Our starting design is an antibody Fv against an SseB N-terminal domain-containing protein from Microbacteriaceae.

The target sequence: MRREVIVPPALYLPLVSDPEGRGQLAVVQKLVDGRRGLLAYTALDRLADACGREQPWMLLMTSELDRIRQMQPFDVVAFDLDIPPQSRRGGRLG

The starting design: VH: QITLKESGPTLVKPTQTLTLTCTVSGFSVTDYNLHWIRQPPGKALEWLGVINVLDITNYNAAFMSRLTITKDNSKNQVVLTMNNMDPVDTATYYCARSRFNQYTAAYWGQGTLVTVSS VL: DIQMTQSPSSLSASVGDRVTITCKASQDILDHLAWYQQKPGKAPKLLIYDASNRFTGVPDRFSGSGYGTDFTFTISSLQPEDIATYFCQQDYGESYTFGQGTKLEIK

Backbone model:
Amino acid sequence: MRREVIVPPALYLPLVSDPEGRGQLAVVQKLVDGRRGLLAYTALDRLADACGREQPWMLLMTSELDRIRQMQPFDVVAFDLDIPPQSRRGGRLG
Amino acid sequence: QITLKESGPTLVKPTQTLTLTCTVSGFSVTDYNLHWIRQPPGKALEWLGVINVLDITNYNAAFMSRLTITKDNSKNQVVLTMNNMDPVDTATYYCARSRFNQYTAAYWGQGTLVTVSS
Amino acid sequence: DIQMTQSPSSLSASVGDRVTITCKASQDILDHLAWYQQKPGKAPKLLIYDASNRFTGVPDRFSGSGYGTDFTFTISSLQPEDIATYFCQQDYGESYTFGQGTKLEIK
């Protein structure tokens, strides 16, 4: 038997291209309750299943979440959120 | 240069269906969230709905039974369909754009006045 | 459904005055609050988003503050071109409702 589930020290964040710039952005999704959820995955295979096998991503230390919040405001982290298949093209979001 | 332009009928009879088209240039409808907002003459703005970059729609609860927003990526257009129009639906209708991670509209069309009367 | 109530509904002030408009939400909306300026016959212009962030190109005399239910919009030194109606809007709920507006006039 193991301890209670702990938020992992690092998260996999799917990335999309910023149409206004040359860089990439994390994905922030409006949740059904109105909050802005940062998409984050606790394992790479979960990201691949939800976003597609060709989805670009970054590894982020959980301690660095405030840096992401400063650039892309969000209210909560949405862990391992399922993505509808129609939201994917070519094995990736978008 | 970013532009949004609403087009469609300016006069609609009660019970008819309104269809408005927003044609955009300077950006792709696939990269941004597109909103419809209206303003009855002399009254407050009313948000109608949005279609986001993932083609997920959110509608104002007061209108959702008669409201549909769709995108036409090949024409770079967003379409508002509103059924069962009534004279209280007379308003200027705007389309507007927000960034994919934002839902506050930074760029607006000029608007089109739609009058609903017999 | 989240109701947004602005105060005052109209306001008259002199050039150079500090102008303050408030907006109250019927429930906690965190910082999901925007301010718009609308001149007659024109579409609204976004001034402030996420309660306190000035949109690109907006003069720094315009500012916003607040969190939760009580929000404030300030023009630090009123200019003649600031004659307009000002609206708040929340984007927290399922419907992104606007306040009823505040009409600002110059004395």
């Amino acid at each position: 038997m193991r301890r209670e589930v702990i938020v992992p020290p690092a998260l996999y964040l799917p990335l999309v291209s910023d149409p206004e710039g040359r860089g990439q952005l994390a994905v922030v999704q409006k949740l059904v309750d109105g909050r802005r959820g940062l998409l984050a995955y606790t394992a790479l295979d979960r990201l691949a299943d939800a976003c597609g096998r060709e989805q670009p991503w970054m590894l982020l230390m959980t301690s660095e979440l405030d840096r992401i919040r400063q650039m892309q405001p969000f209210d909560v982290v949405a862990f391992d959120l399922d993505i509808p298949p129609q939201s994917r093209r070519g094995g990736r979001l978008g | 240069q970013i532009t949004l332009k609403e087009s469609g009928p300016t006069l609609v009879k009660p019970t008819q269906t309104l269809t408005l088209t927003c044609t955009v240039s300077g950006f792709s409808v696939t990269d941004y969230n597109l909103h419809w907002i209206r303003q009855p003459p002399g009254k407050a703005l009313e948000w109608l709905g949005v279609i986001n970059v993932l083609d997920i729609t959110n509608y104002n609860a007061a209108f959702m039974s008669r409201l549909t927003i769709t995108k036409d990526n090949s024409k770079n257009q967003v379409v508002l369909t509103m059924n069962n129009m009534d004279p209280v639906d007379t308003a200027t209708y705007y389309c507007a754009r927000s960034r994919f991670n934002q839902y506050t509209a930074a760029y607006w069309g000029q608007g089109t006045l739609v009058t609903v009367s017999s | 459904d989240i109701q947004m109530t602005q105060s005052p509904s109209s306001l008259s002030a002199s050039v150079g005055d500090r102008v303050t408009i408030t907006c109250k939400a019927s429930q906690d909306i965190l910082d999901h609050l925007a301010w718009y300026q609308q001149k007659p016959g024109k579409a609204p212009k976004l001034l402030i988003y996420d309660a306190s962030n000035r949109f690109t190109g907006v003069p720094d005399r315009f500012s916003g503050s607040g969190y939760g239910t009580d929000f404030t919009f300030t023009i630090s030194s009123l200019q003649p071109e600031d004659i307009a109606t000002y609206f708040c809007q929340q984007d927290y709920g399922e419907s992104y409702t606007f306040g009823q507006g505040t009409k600002l006039e110059i004395k």

Residues are numbered sequentially along each chain, not by an antibody scheme. Every structure and binding outcome here is computed rather than measured.

How does the antibody sit? Heavy Tyr32 rests against target Pro19 and Glu20, while heavy Arg97 and Arg99 form salt bridges to that glutamate. Further along CDR-H3, heavy Phe100 covers target Val16 and Leu25, and heavy Asn101 hydrogen bonds to the backbone of target Ala26 and Val28. Light Asp31, His32 and Asp50 gather around target Arg36, and light Tyr92 lies over target Gly34 and Arg35.

Would a design with light glutamate 94 to asparagine outcompete this starting point? Plausibly not; they are predicted to be evenly matched. In CDR-L3, the glutamate only grazes target Val32, and the asparagine only grazes target Leu31 and Val32, so the charge seems to matter little. Light Tyr96 loses its hydrogen bond to target Lys30 at no evident cost. The start remains the running best.

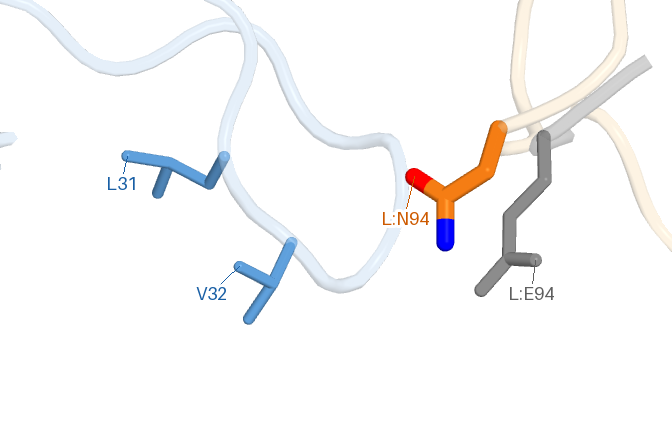
Light glutamate 94 to asparagine, with the old side chain gray, the new one orange, and target Leu31 and Val32 blue. Only one of the repeated predictions is pictured each time, with dashes for its possible hydrogen bonds; some don't hold up in repeat predictions, and the text doesn't count them.

True or false: light tyrosine 92 to phenylalanine would cost some binding. False; it is predicted to gain binding. Without its hydroxyl, the ring still covers target Gly34 and Arg35, and the residue's backbone now hydrogen bonds to target Lys30. Perhaps the loop settles better, although heavy Phe100 leaves target Leu25 and light Tyr96 loses its bond to target Lys30. This becomes the running best.

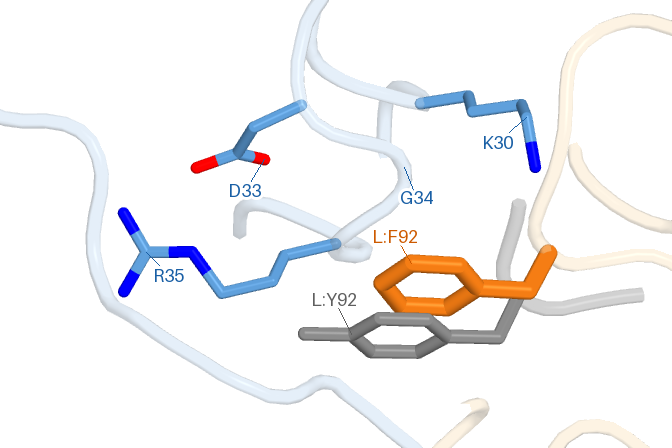
Light tyrosine 92 to phenylalanine, beside target Lys30, Asp33, Gly34 and Arg35.

What's the binding outcome of light leucine 30 to tyrosine with light aspartate 91 to isoleucine? A predicted reduction. The CDR-L1 leucine leans on target Asp75, whereas the tyrosine finds no lasting partner. The isoleucine only brushes target Lys30 and Gly34, lacking the backbone hydrogen bond that the aspartate makes to that lysine. Either loss could be responsible, and we keep neither mutation.

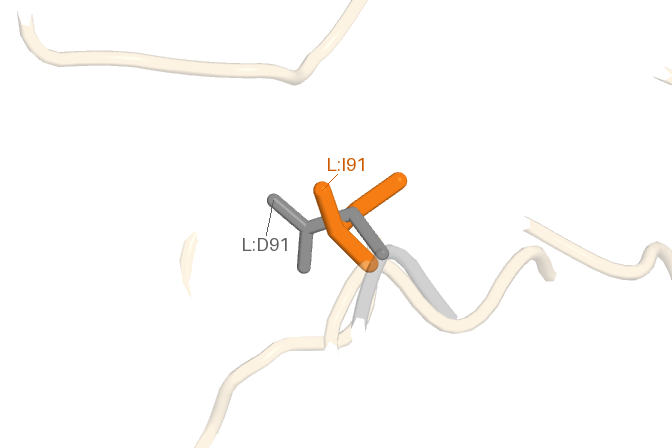
Light aspartate 91 to isoleucine, with no target residue near enough to draw.

Does heavy asparagine 101 to leucine reduce binding? Yes, it is predicted to. The asparagine nestles against target Val28 and hydrogen bonds to its backbone. Leucine is similar in size but has no amide, and hardly meets that valine. Heavy Arg99 also loses its salt bridges to target Asp18 and Glu20. The target's exposed backbone seems to want a polar partner, so the asparagine stays.

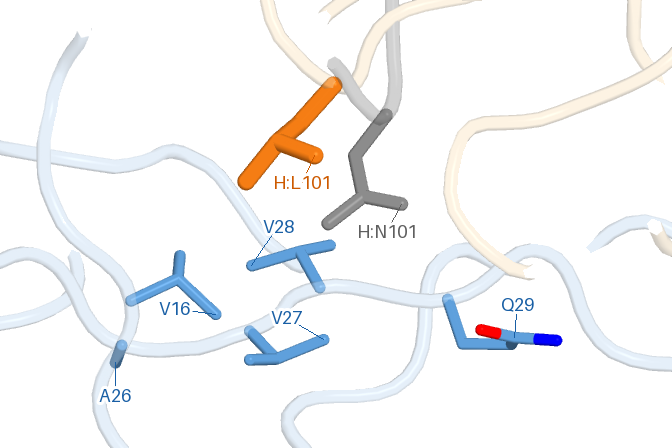
Heavy asparagine 101 to leucine, near target Val16 and Ala26 through Gln29.

Is the interaction likely to be reinforced by heavy valine 53 to alanine with light phenylalanine 92 to glutamine? No, it is predicted to be severely undermined. The CDR-H2 valine has no regular target contact, while the phenylalanine covers target Gly34 and Arg35. Losing the ring is a tempting explanation, but the mutations come together and the new complex is too uncertain to interpret. Both are dropped.

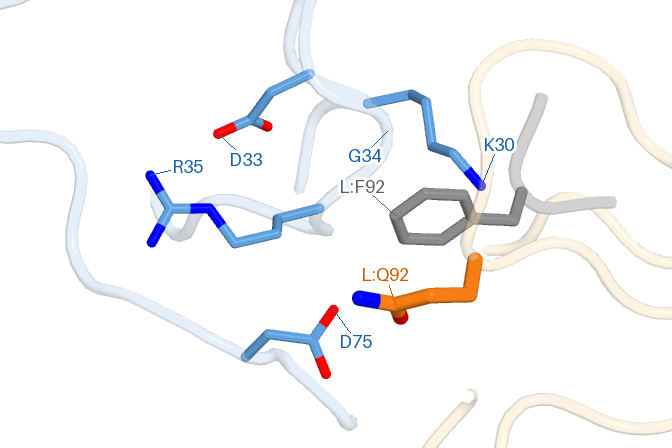
Light phenylalanine 92 to glutamine, with target Lys30, Asp33, Gly34, Arg35 and Asp75.

Would heavy tyrosine 32 to phenylalanine with heavy asparagine 101 to glutamine outcompete the running best? Yes, and by a wide predicted margin. In CDR-H1, the ring stays on target Pro19 and trades a hydrogen bond to target Glu20 for packing against it. Glutamine carries its amide one carbon farther out, bonding to the backbone of target Ala26 as well as Val28, and to target Gln72, while resting on target Val27. Heavy Phe100 gains contact with target Pro19 and Leu25, though heavy Arg99 loses its salt bridges. The longer reach may help, but we cannot divide the credit. Both mutations enter the running best.

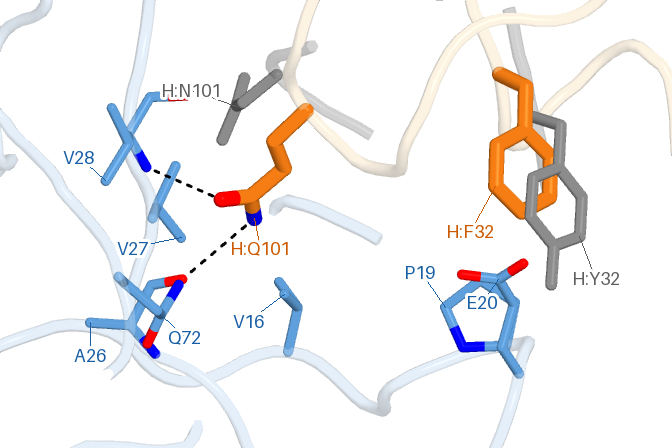
Heavy tyrosine 32 to phenylalanine and asparagine 101 to glutamine, among target Pro19, Glu20, Ala26, Val28 and Gln72.

True or false: heavy phenylalanine 32 to leucine with light phenylalanine 92 to leucine would cost some binding. True, predicted binding falls. Heavy Leu32 loses hold of target Pro19 and Glu20, which heavy Phe27 now touches instead. Light Leu92 still covers target Gly34 and Arg35 but lacks the backbone bond to target Lys30. The smaller side chain may fit less well at either site, and we retain both rings.

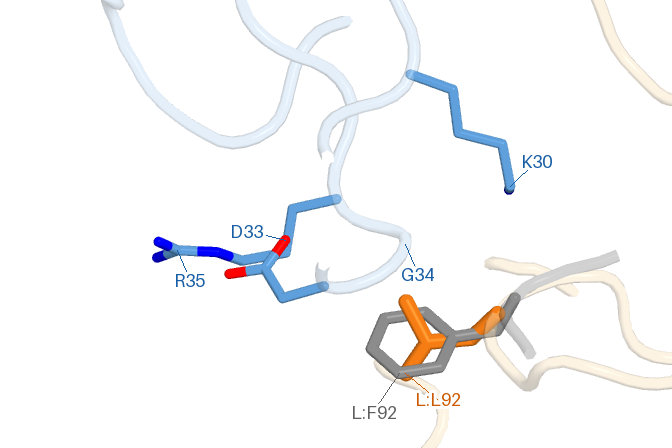
Light phenylalanine 92 to leucine, beside target Lys30, Asp33, Gly34 and Arg35.

What's the binding outcome of heavy asparagine 33 to serine? No meaningful shift is predicted. Although this position adjoins heavy Phe32, neither side chain consistently reaches the target, so there is probably little to gain or lose. The running best stands.

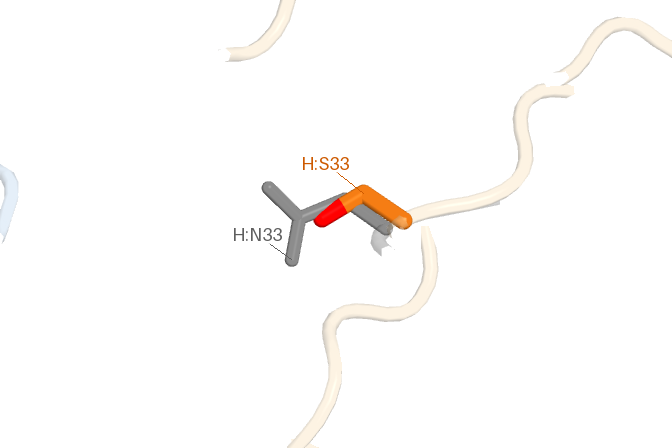
Heavy asparagine 33 to serine, with no target residue close enough to show.

Does light histidine 32 to lysine with light phenylalanine 92 to asparagine reduce binding? Yes, the predicted drop is large. The histidine lies against target Arg35 and Arg36 and hydrogen bonds to target Arg36 and Asp75. Lysine might be repelled by those arginines, while asparagine removes the ring over target Gly34 and Arg35. Without a reliable model of the new complex, this remains conjecture. We discard the pair.

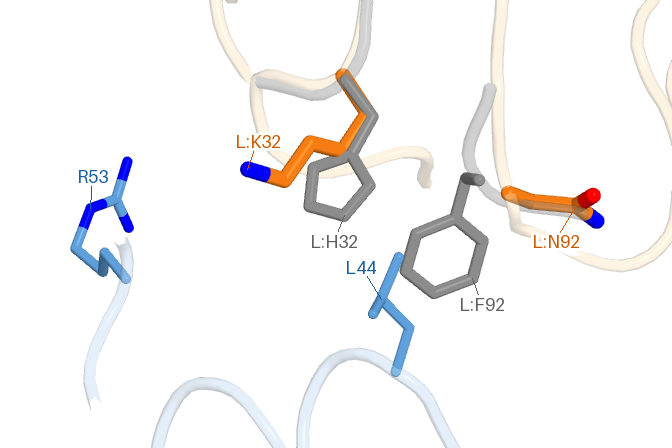
Light histidine 32 to lysine and phenylalanine 92 to asparagine, with the old binder overlaid on the new pose near target Leu44 and Arg53.

Is the interaction likely to be reinforced by heavy tyrosine 107 to glutamine? No, it is expected to stay as it is. At the end of CDR-H3, the tyrosine merely skims target Glu20, and the glutamine makes no persistent contact. The position looks peripheral, and we leave it unchanged.

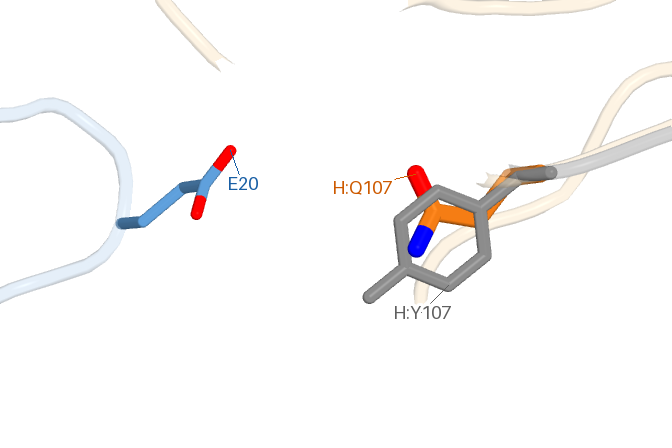
Heavy tyrosine 107 to glutamine, shown with target Glu20.

Would light phenylalanine 92 to lysine outcompete the running best? Plausibly not; as modelled, they look evenly matched. Lysine stays against target Gly34 and hydrogen bonds to the backbone of target Asp33, perhaps offsetting the lost contacts with target Lys30 and Arg35. A ring is apparently not essential here, though the running best keeps its phenylalanine.

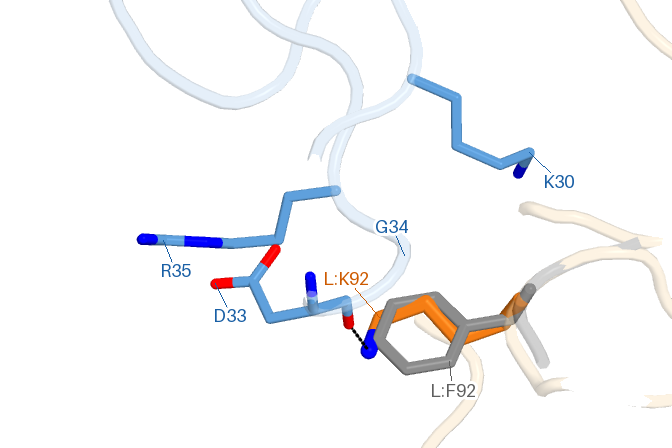
Light phenylalanine 92 to lysine, near target Lys30, Asp33, Gly34 and Arg35.

True or false: heavy glutamine 102 to tyrosine with light glutamate 94 to asparagine would cost some binding. False; computed binding improves. The CDR-H3 glutamine scarcely reaches target Val28, Arg36 and Pro73, whereas tyrosine lays its broad ring against the first two and hydrogen bonds to the proline's backbone. Target Arg36 switches a salt bridge from light Asp31 to light Asp91 and loses its hydrogen bond to light His32. The light mutation makes no lasting contact and is neutral alone in the starting design, so the tyrosine probably supplies the gain. Both are carried forward.

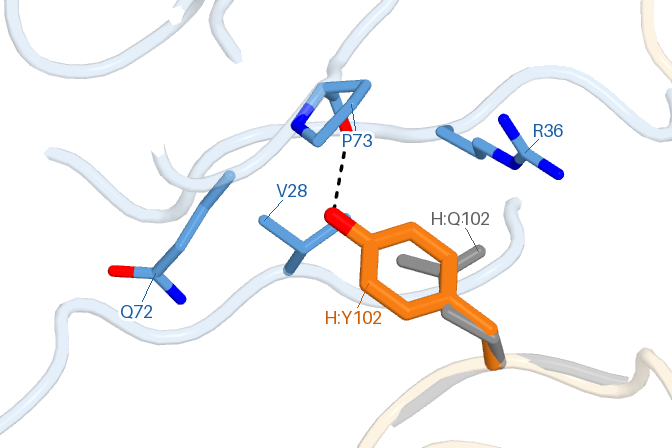
Heavy glutamine 102 to tyrosine, among target Val28, Arg36, Gln72 and Pro73.

What's the binding outcome of light aspartate 50 to isoleucine? No meaningful shift in the prediction. This CDR-L2 position gives up a salt bridge to target Arg36 and instead presses against that arginine and target Pro73. Light Asp31 regains its bridge to the arginine, which may help compensate. We keep the aspartate.

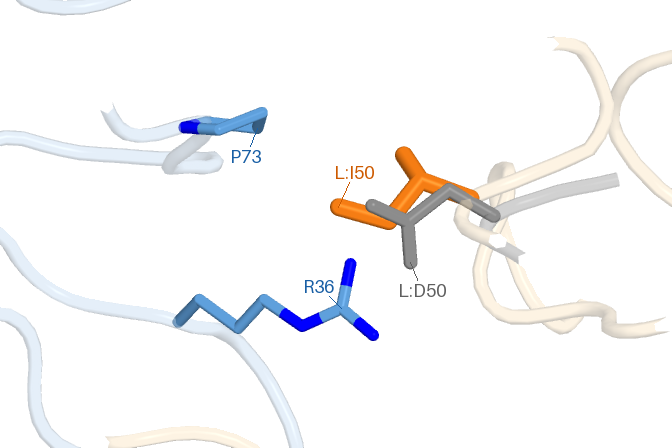
Light aspartate 50 to isoleucine, beside target Arg36 and Pro73.

Does heavy aspartate 55 to threonine with light phenylalanine 92 to valine reduce binding? Yes, modelled binding falls sharply. The CDR-H2 aspartate has no stable target contact. Short, branched valine may be unable to replace the ring over target Gly34 and Arg35, but the antibody cannot be placed with confidence, so contacts cannot settle the cause. Neither mutation is kept.

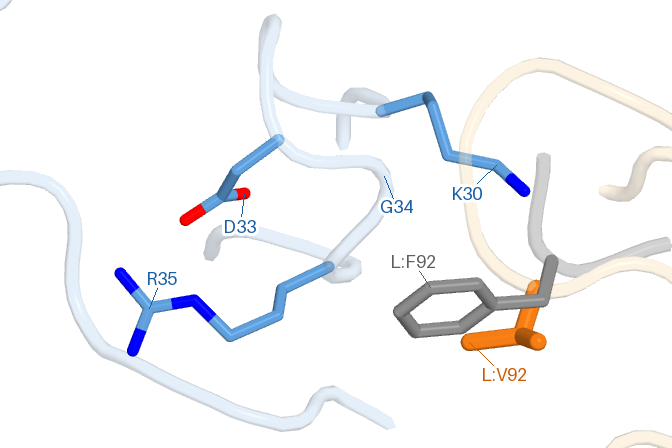
Light phenylalanine 92 to valine, with target Lys30, Asp33, Gly34 and Arg35.

Is the interaction likely to be reinforced by heavy glutamine 101 to leucine with light phenylalanine 92 to tyrosine? No, it is predicted to be undermined. Leucine forfeits the hydrogen bonds to the backbone of target Ala26 and Val28. Tyrosine keeps the phenylalanine's contacts and adds a bond to the backbone of target Asp33. That points toward the leucine, but each incoming residue has already lost a single-mutation comparison, so both may contribute. The running best is unchanged.

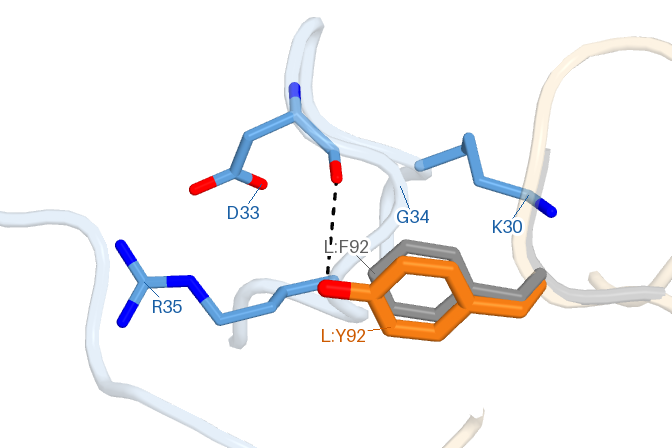
Light phenylalanine 92 to tyrosine, near target Lys30, Asp33, Gly34 and Arg35.

Would heavy valine 53 to glycine outcompete the running best? Plausibly not; their predicted binding is about equal. Neither residue holds a target contact, and the side chain appears dispensable. This hints that light Gln92 is the costly partner in the earlier design with heavy Ala53. We keep the valine.

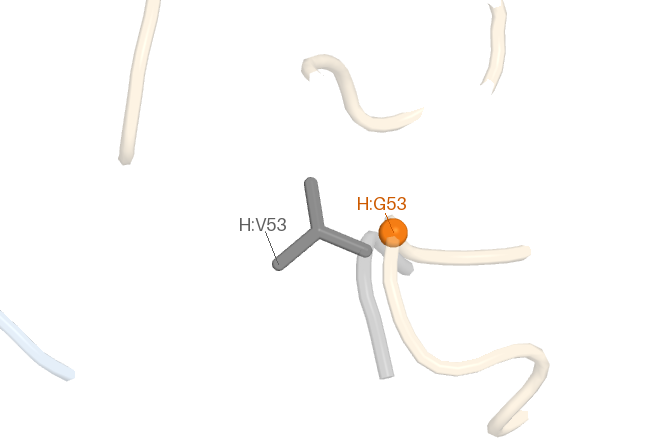
Heavy valine 53 to glycine, with no target residue within drawing distance.

The best design overall thus carries heavy Phe32, Gln101 and Tyr102 with light Phe92 and Asn94. It is predicted to bind far better than the start, through a confidently modelled interface.

Its sequence: VH: QITLKESGPTLVKPTQTLTLTCTVSGFSVTDFNLHWIRQPPGKALEWLGVINVLDITNYNAAFMSRLTITKDNSKNQVVLTMNNMDPVDTATYYCARSRFQYYTAAYWGQGTLVTVSS VL: DIQMTQSPSSLSASVGDRVTITCKASQDILDHLAWYQQKPGKAPKLLIYDASNRFTGVPDRFSGSGYGTDFTFTISSLQPEDIATYFCQQDFGNSYTFGQGTKLEIK

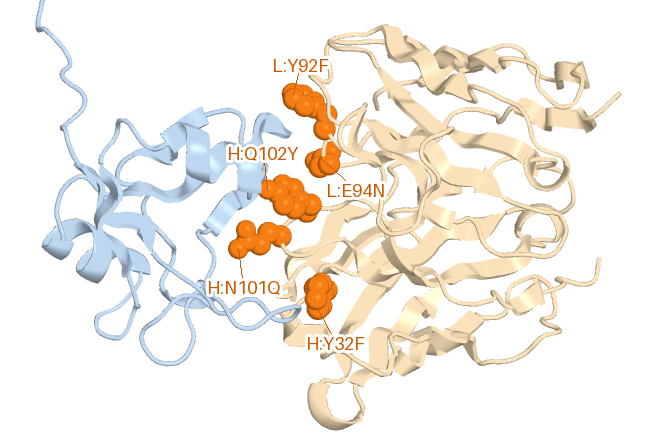
The whole final complex, with the target pale blue, the binder pale orange, and side chains that differ from the start as orange spheres.

So what does this target want from a binder? In CDR-H3, the predictions favor an amide at heavy 101, glutamine in the best design, facing the backbone of target Ala26 and Val28. Aromatic rings flank it: heavy Phe100 on target Val16, Pro19 and Leu25, and heavy Tyr102 on target Val28 and Arg36. Another ring at heavy 32 covers target Pro19 and Glu20, and heavy Arg97 pairs with that glutamate.

On the light chain, they favor phenylalanine over tyrosine at 92, against target Gly34 and Arg35, with lysine about as good as phenylalanine. The favored design also keeps light His32 at target Arg36 and Asp75, CDR-L3 backbone bonds to target Lys30, and acidic partners for target Arg36, although light Asp50 is replaceable.

They count against leucine at heavy 101. They also warn against glutamine, asparagine, valine or leucine at light 92, leucine at heavy 32, and light Tyr30, Lys32 and Ile91, though that evidence comes only from paired mutations. Single mutations at heavy 33, 53 and 107 and light 94, which have little or no target contact, leave predicted binding about where it is.